# Binder substitutions against a STAS domain-containing protein

The target is a STAS domain-containing protein from a Vulcanimicrobiota bacterium.

Target sequence: MKTKTTKVQIFASDLLDIERDEARIDAIVDRHTERVVVDIAELSILDVGRMRSLVALLRRSRAHGIEFSVRTSHDEVRRQLALTGLDRILEIDGDSAA

Starting binder: NEEEEDKEMKEMLKELLKKVKKGEISPEEAEKTFLEIMSKSPSPEFKEWFRREFRKRAKKGKAREFLIALLEVLIDVVEDKIDRRRQ

Predicted complex (target, then binder):
Amino acid sequence: MKTKTTKVQIFASDLLDIERDEARIDAIVDRHTERVVVDIAELSILDVGRMRSLVALLRRSRAHGIEFSVRTSHDEVRRQLALTGLDRILEIDGDSAA
Amino acid sequence: NEEEEDKEMKEMLKELLKKVKKGEISPEEAEKTFLEIMSKSPSPEFKEWFRREFRKRAKKGKAREFLIALLEVLIDVVEDKIDRRRQ
Repeated sequence: MKTKTTKVQIFASDLLDIERDEARIDAIVDRHTERVVVDIAELSILDVGRMRSLVALLRRSRAHGIEFSVRTSHDEVRRQLALTGLDRILEIDGDSAA
Repeated sequence: NEEEEDKEMKEMLKELLKKVKKGEISPEEAEKTFLEIMSKSPSPEFKEWFRREFRKRAKKGKAREFLIALLEVLIDVVEDKIDRRRQ
């Protein structure tokens, strides 16, 4: 029994292979999870494989009504998200004002 | 209108994805078709980024894998754009 928001934090290394592992996604996005934050602030480059993992997590979080956001810090990663249009479907938390 | 254009882009991307997955189109032909689809994109920087990434993967024999992943990402982006227009 919980009255607090349950937050799950996922890091860049965790995004590898996650789109191939339904059980891993289900463990992250469970009935107690109210928010998922993906922290990729250490990445200076965001590869397409990780982009696909982000989308897989986003879709699963939305299906369960779970808030989903991504934390970035490097300009190149933000540029790659903008180039692909992912910045329009992801809520991006960063050092700059929203 | 923008909704019709987004639906058309989604359909073209989905058709290209099917051909790449089935091996009915070479990676080089898929690159050309992809760039035609994305020529309506406002970002010439995107085309330069894509060409560099595609060439890098093609040298390693991974161009097909890269295209599949990128197409799946972009289809989801376009679908969200369509869904937001209804709100």

All structures and binding outcomes here are computed, not measured.

## The contact at target Arg62 and Ile89

The first candidate changes Asp80 to Glu in binder helix 4, where the aspartate forms a salt bridge with target Arg62 and rests against target Ile89. Predicted binding is improved, and this becomes the running best. Glu80 keeps both contacts, while binder Val77 gains contact with target Ile89, and binder Arg84 meets target Arg62 and hydrogen-bonds to the Ile89 backbone. The longer acid may let its neighbours settle more closely.

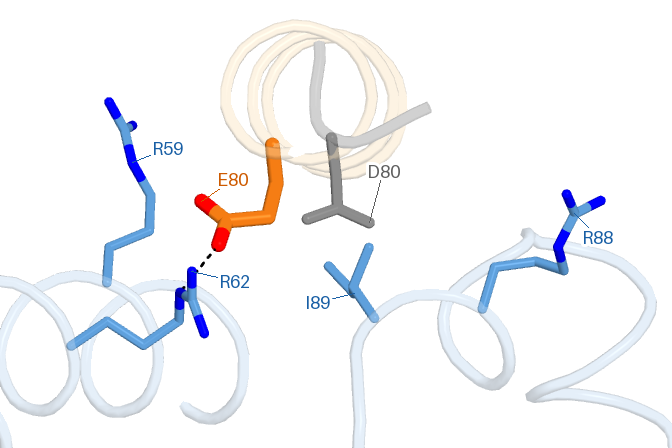
Binder Asp80 to Glu near target Arg59, Arg62, Arg88 and Ile89, with the old side chain gray, the new one orange and target residues blue. The close-ups each come from a single predicted structure, whose polar contacts are dashed; the text counts only contacts that most of the models share.

With Glu80 carried forward, binder Arg84 to Lys replaces the helix 4 residue that touches target Arg62, despite their like charges, and bonds to the Ile89 backbone. The candidate is predicted to bind worse. Lysine bonds to the target Arg88 backbone instead and loses the packing, probably leaving less to offset repulsion from Arg62.

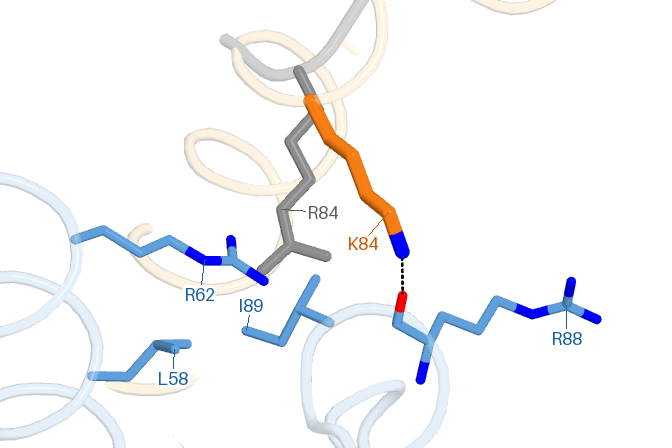
Binder Arg84 to Lys near target Arg62, Arg88 and Ile89.

Binder Leu74 to Ile and Arg84 to Tyr together alter the helix 4 contacts with target Thr84 and with target Arg62 and Ile89, respectively. The modelled interface deteriorates. Neither new residue holds a lasting contact, and binder Asp76 loses its packing against target Arg59. Either substitution could be responsible.

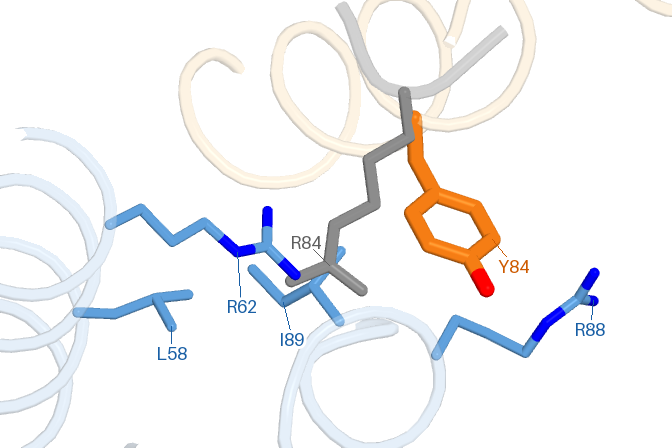
Binder Arg84 to Tyr near target Arg62, Arg88 and Ile89.

## Helix 4 along target Val48 and the arginines

The next candidate combines binder Phe66 to Val and Glu79 to Asp. The ring lies against target Val48, whereas the glutamate only grazes target Arg59. Predicted binding is reduced. Valine scarcely reaches Val48 and aspartate has no steady partner, suggesting that lost reach matters at one or both sites.

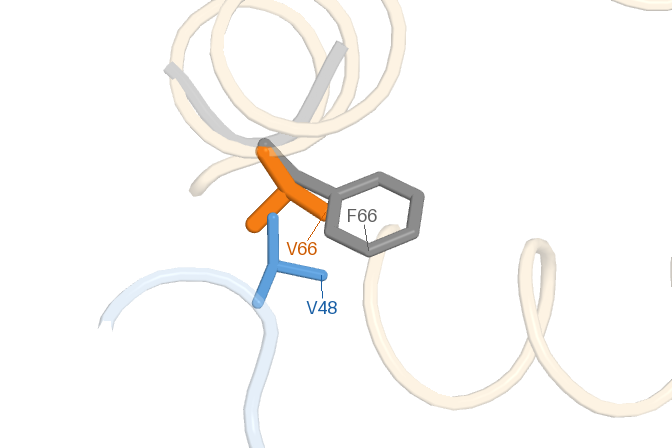
Binder Phe66 to Val beside target Val48.

Binder Glu72 to Val replaces an acid that forms a salt bridge with target Arg52. Predicted binding is essentially unchanged, and the running best keeps Glu72. Valine lies against Arg52, so nonpolar contact may compensate for the missing charge pair.

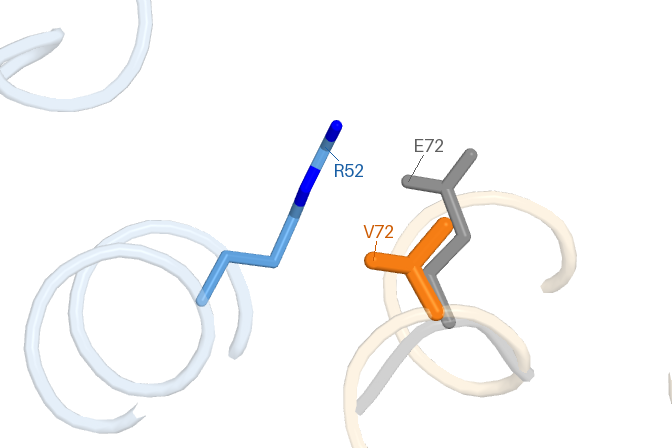
Binder Glu72 to Val beside target Arg52.

Binder Phe66 to Ile changes only the residue covering target Val48. The predicted effect is strongly negative. Isoleucine still touches Val48, so the contacts alone do not explain the loss, although a flat ring may fit here better than a branched chain.

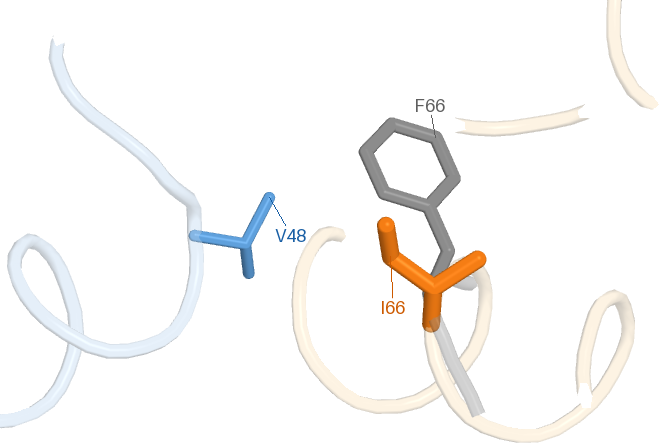
Binder Phe66 to Ile beside target Val48.

Binder Glu65 to Pro, at a helix 4 position without steady target contact, accompanies Glu80 to Lys, at the contact with target Arg62 and Ile89. This candidate is predicted to bind much worse. Lys80 still touches Ile89 but loses the salt bridge and sits near positive target Arg59, and neighbouring packing thins. Charge repulsion is a likely cause, though proline may also disturb the helix.

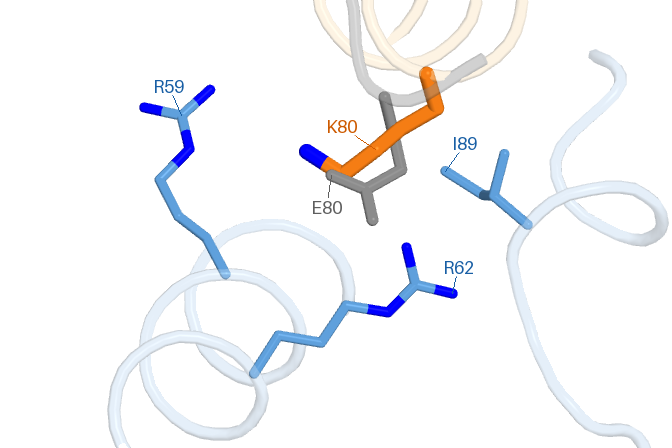
Binder Glu80 to Lys near target Arg59, Arg62 and Ile89.

Another candidate pairs binder Glu65 to Asp with Phe66 to Ile. Of the original residues, only Phe66 steadily touches the target, at Val48. Predicted binding is greatly reduced. Ile66 retains that contact, and binder Phe46 and Trp49 gain target Thr84 and Met51, respectively, while binder Arg84 loses its packing against target Arg62. The isoleucine could account for the result, given its effect alone.

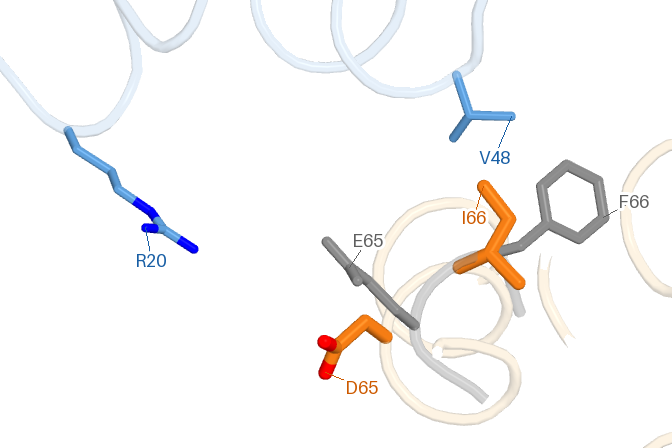
Binder Phe66 to Ile and Glu65 to Asp, with target Arg20 and Val48.

## Around target Arg59, Arg62, Leu83 and Thr84

Binder Leu74 to Asn and Asp76 to Tyr come next. The leucine touches target Thr84, and the aspartate rests on target Val55 and forms a salt bridge with target Arg59. The pair is predicted to destabilize the complex. Tyrosine spreads across target Val55, Leu58, Arg59 and Ile89, while asparagine only brushes Thr84. The added surface apparently fails to repay the loss of the salt bridge, the leucine packing or both.

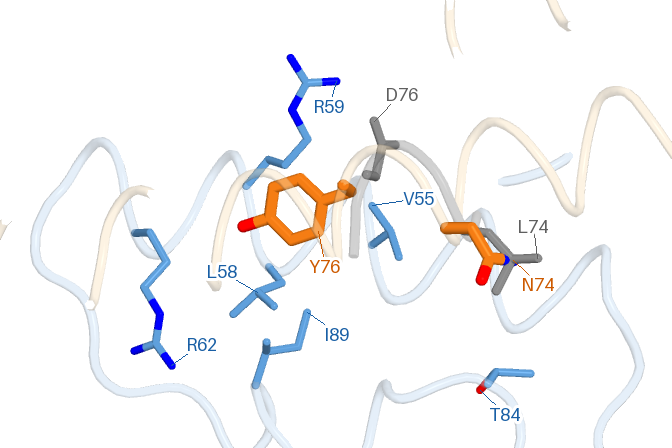
Binder Asp76 to Tyr and Leu74 to Asn, with target Val55, Leu58, Arg59, Thr84 and Ile89.

Binder Leu74 to Val and Glu79 to Asp shorten the residue against target Thr84 and the one grazing target Arg59. The predicted effect is negative. This time Asp79 forms a salt bridge with Arg59, but Val74 has no steady contact. Lost packing at Thr84 is a plausible cause, though it is not tested separately.

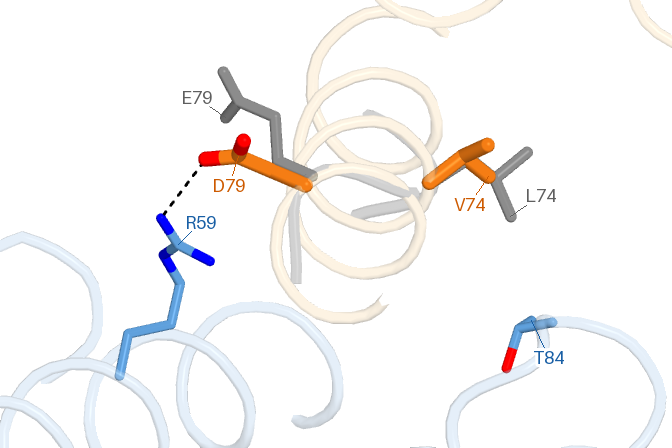
Binder Glu79 to Asp and Leu74 to Val, with target Arg59 and Thr84.

Binder Glu79 to Phe puts a ring where the acid lightly touches target Arg59. Predicted binding is reduced. Phe79 and binder Glu80 both lie against Arg59, while binder Arg84 loses its packing against target Arg62. An acid may suit these positive surroundings better, even without close contact.

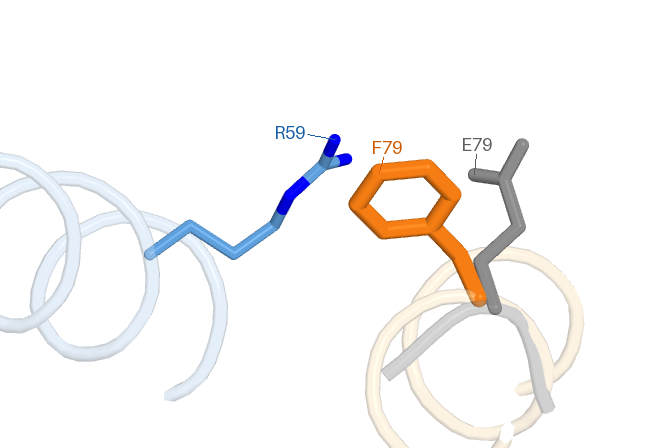
Binder Glu79 to Phe beside target Arg59.

Binder Phe46 to Val changes a helix 3 residue resting on target Leu83, alongside Leu70 to Ile in helix 4, where the leucine skims target Val48 and Thr84. The modelled interface deteriorates. Val46 touches target Arg79, Ala82 and Leu83, and binder Ile70, Phe34 and Pro42 also meet Leu83, but binder Asp76 loses packing against target Arg59. This suggests a shifted, less favorable placement of the binder.

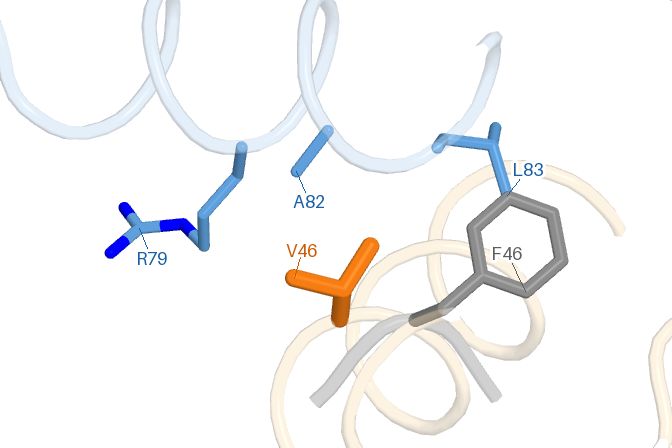
Binder Phe46 to Val near target Arg79, Ala82 and Leu83, with the old binder laid onto the new pose.

Binder Glu80 to Arg reverses the charge of the residue that pairs with target Arg62 and touches target Ile89. The candidate is predicted to bind far worse. Arg80 touches both, but like charges replace the salt bridge, and binder Arg84 moves its backbone hydrogen bond from target Ile89 to Arg88. This single substitution supports a preference for negative charge at binder position 80.

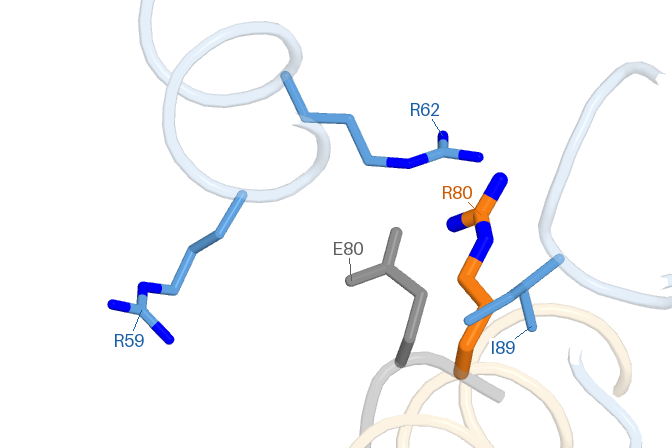
Binder Glu80 to Arg near target Arg59, Arg62 and Ile89.

## The middle of helix 4 and its surroundings

Binder Leu70 to Val and Val73 to Arg change a residue skimming target Val48 and Thr84 and one seated against target Met51 and Arg52. Predicted binding is sharply reduced. The binder cannot be placed with confidence, so its new contacts are unknown. A long, positive side chain may be hard to accommodate beside Met51 and Arg52, but Val70 could also contribute.

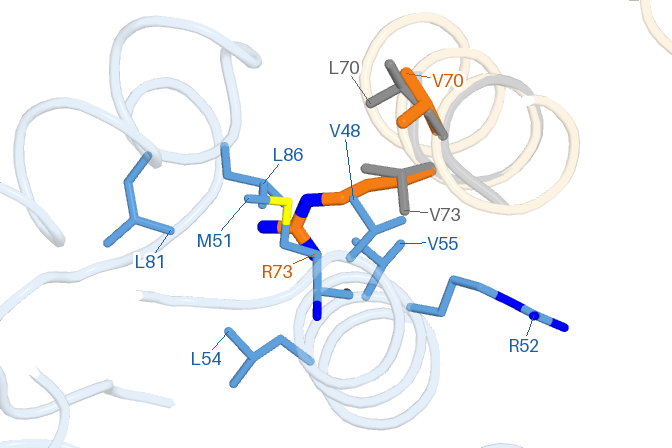
Binder Val73 to Arg and Leu70 to Val, laid onto the earlier design's pose, near target Val48, Met51, Arg52 and Leu86.

Binder Ala69 to Ser alters a contact with target Val48 and Arg52, while Arg84 to Asn alters the one with target Arg62 and Ile89. The modelled interface deteriorates greatly. Serine hydrogen-bonds to Arg52 but leaves Val48, and asparagine loses the backbone bond and hardly reaches target Arg62 and Arg88. Both losses may matter.

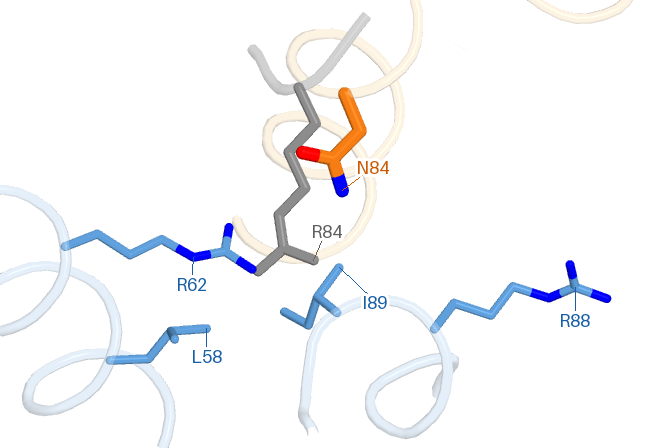
Binder Arg84 to Asn near target Arg62, Arg88 and Ile89.

Binder Trp49 to Thr replaces a helix 3 ring lying on target Leu83 and Thr84, and Val73 to Ile enlarges the residue against target Met51 and Arg52. The predicted effect is strongly negative. Thr49 retains only Leu83, Ile73 adds Thr84, and binder Glu53 approaches the like-charged target Glu76. Losing the broad ring is a plausible cause, though crowding by Ile73 cannot be excluded.

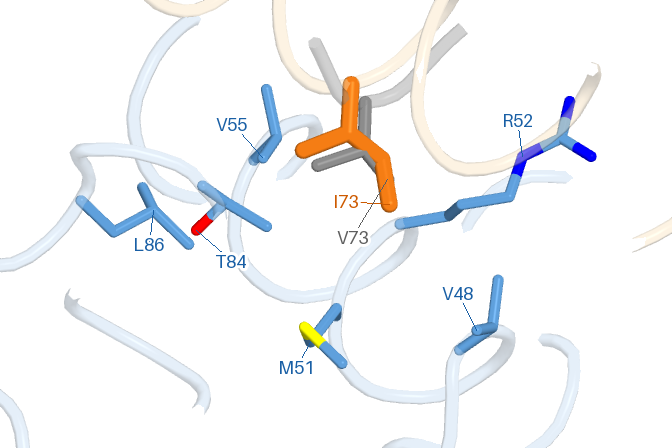
Binder Val73 to Ile near target Met51, Arg52 and Thr84.

Binder Ala69 to Asn, against target Val48 and Arg52, is combined with Asp76 to Glu, against target Val55 and Arg59. Predicted binding is about unchanged, and neither substitution is kept. Both positions retain their partners, including the Arg59 salt bridge, and Asn69 adds a hydrogen bond to Arg52. Packing lost by binder Val77 and Arg84 may offset the gains.

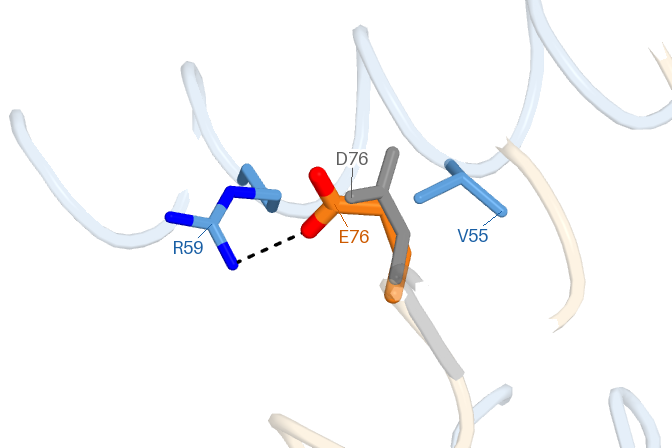
Binder Asp76 to Glu beside target Val55 and Arg59.

Binder Ser43 to Pro changes a loop residue that brushes target Leu83, together with Ala69 to Thr at the contact with target Val48 and Arg52. Predicted binding is greatly improved, and both substitutions enter the running best. Pro43 has no steady target contact, Thr69 keeps both partners, and binder Glu72 gains packing against Arg52. Threonine may fill the site more snugly and proline may stiffen the loop, but the contacts change little and neither can be credited alone.

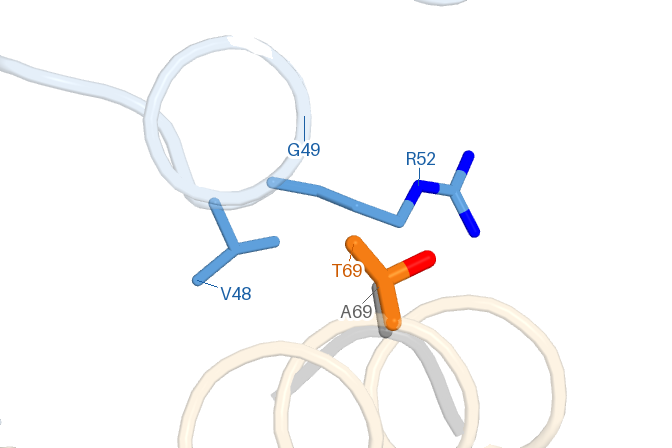
Binder Ala69 to Thr near target Val48, Gly49 and Arg52.

## The interface as a whole

The best design overall carries Ser43 to Pro, Ala69 to Thr and Asp80 to Glu. It is predicted to bind far better than the starting binder, with a confidently modelled interface.

Final binder: NEEEEDKEMKEMLKELLKKVKKGEISPEEAEKTFLEIMSKSPPPEFKEWFRREFRKRAKKGKAREFLITLLEVLIDVVEEKIDRRRQ

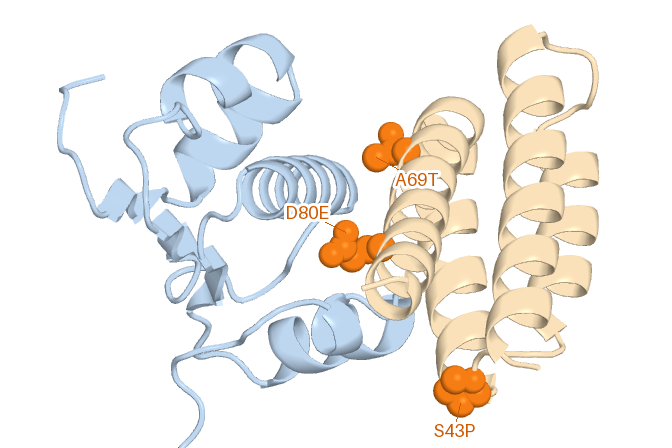
The final complex, with the target pale blue, the binder pale orange and side chains that differ from the start as orange spheres.

The predictions favor a binder that combines nonpolar packing with acids facing the target's arginines. Binder Phe66 covers target Val48, binder Val73 and Val77 meet target Met51 and Leu86, respectively, and binder Phe46, Trp49 and Leu74 cover target Leu83 and Thr84. The case for a ring is clearest at position 66; support for positions 46, 49, 73 and 74 comes only from paired substitutions, and Val77 is untested.

Among the binder's polar positions, the predictions favor glutamate at 80 opposite target Arg62, acids at 76 and 79 near target Arg59, and arginine at 84 reaching the target backbone. Position 72 tolerates valine, and Thr69 with Pro43 is favored as a pair. They disfavor positive charge at 80, shrinking the aromatic residues and, less certainly, arginine at 73 or rings in place of the acids near Arg59.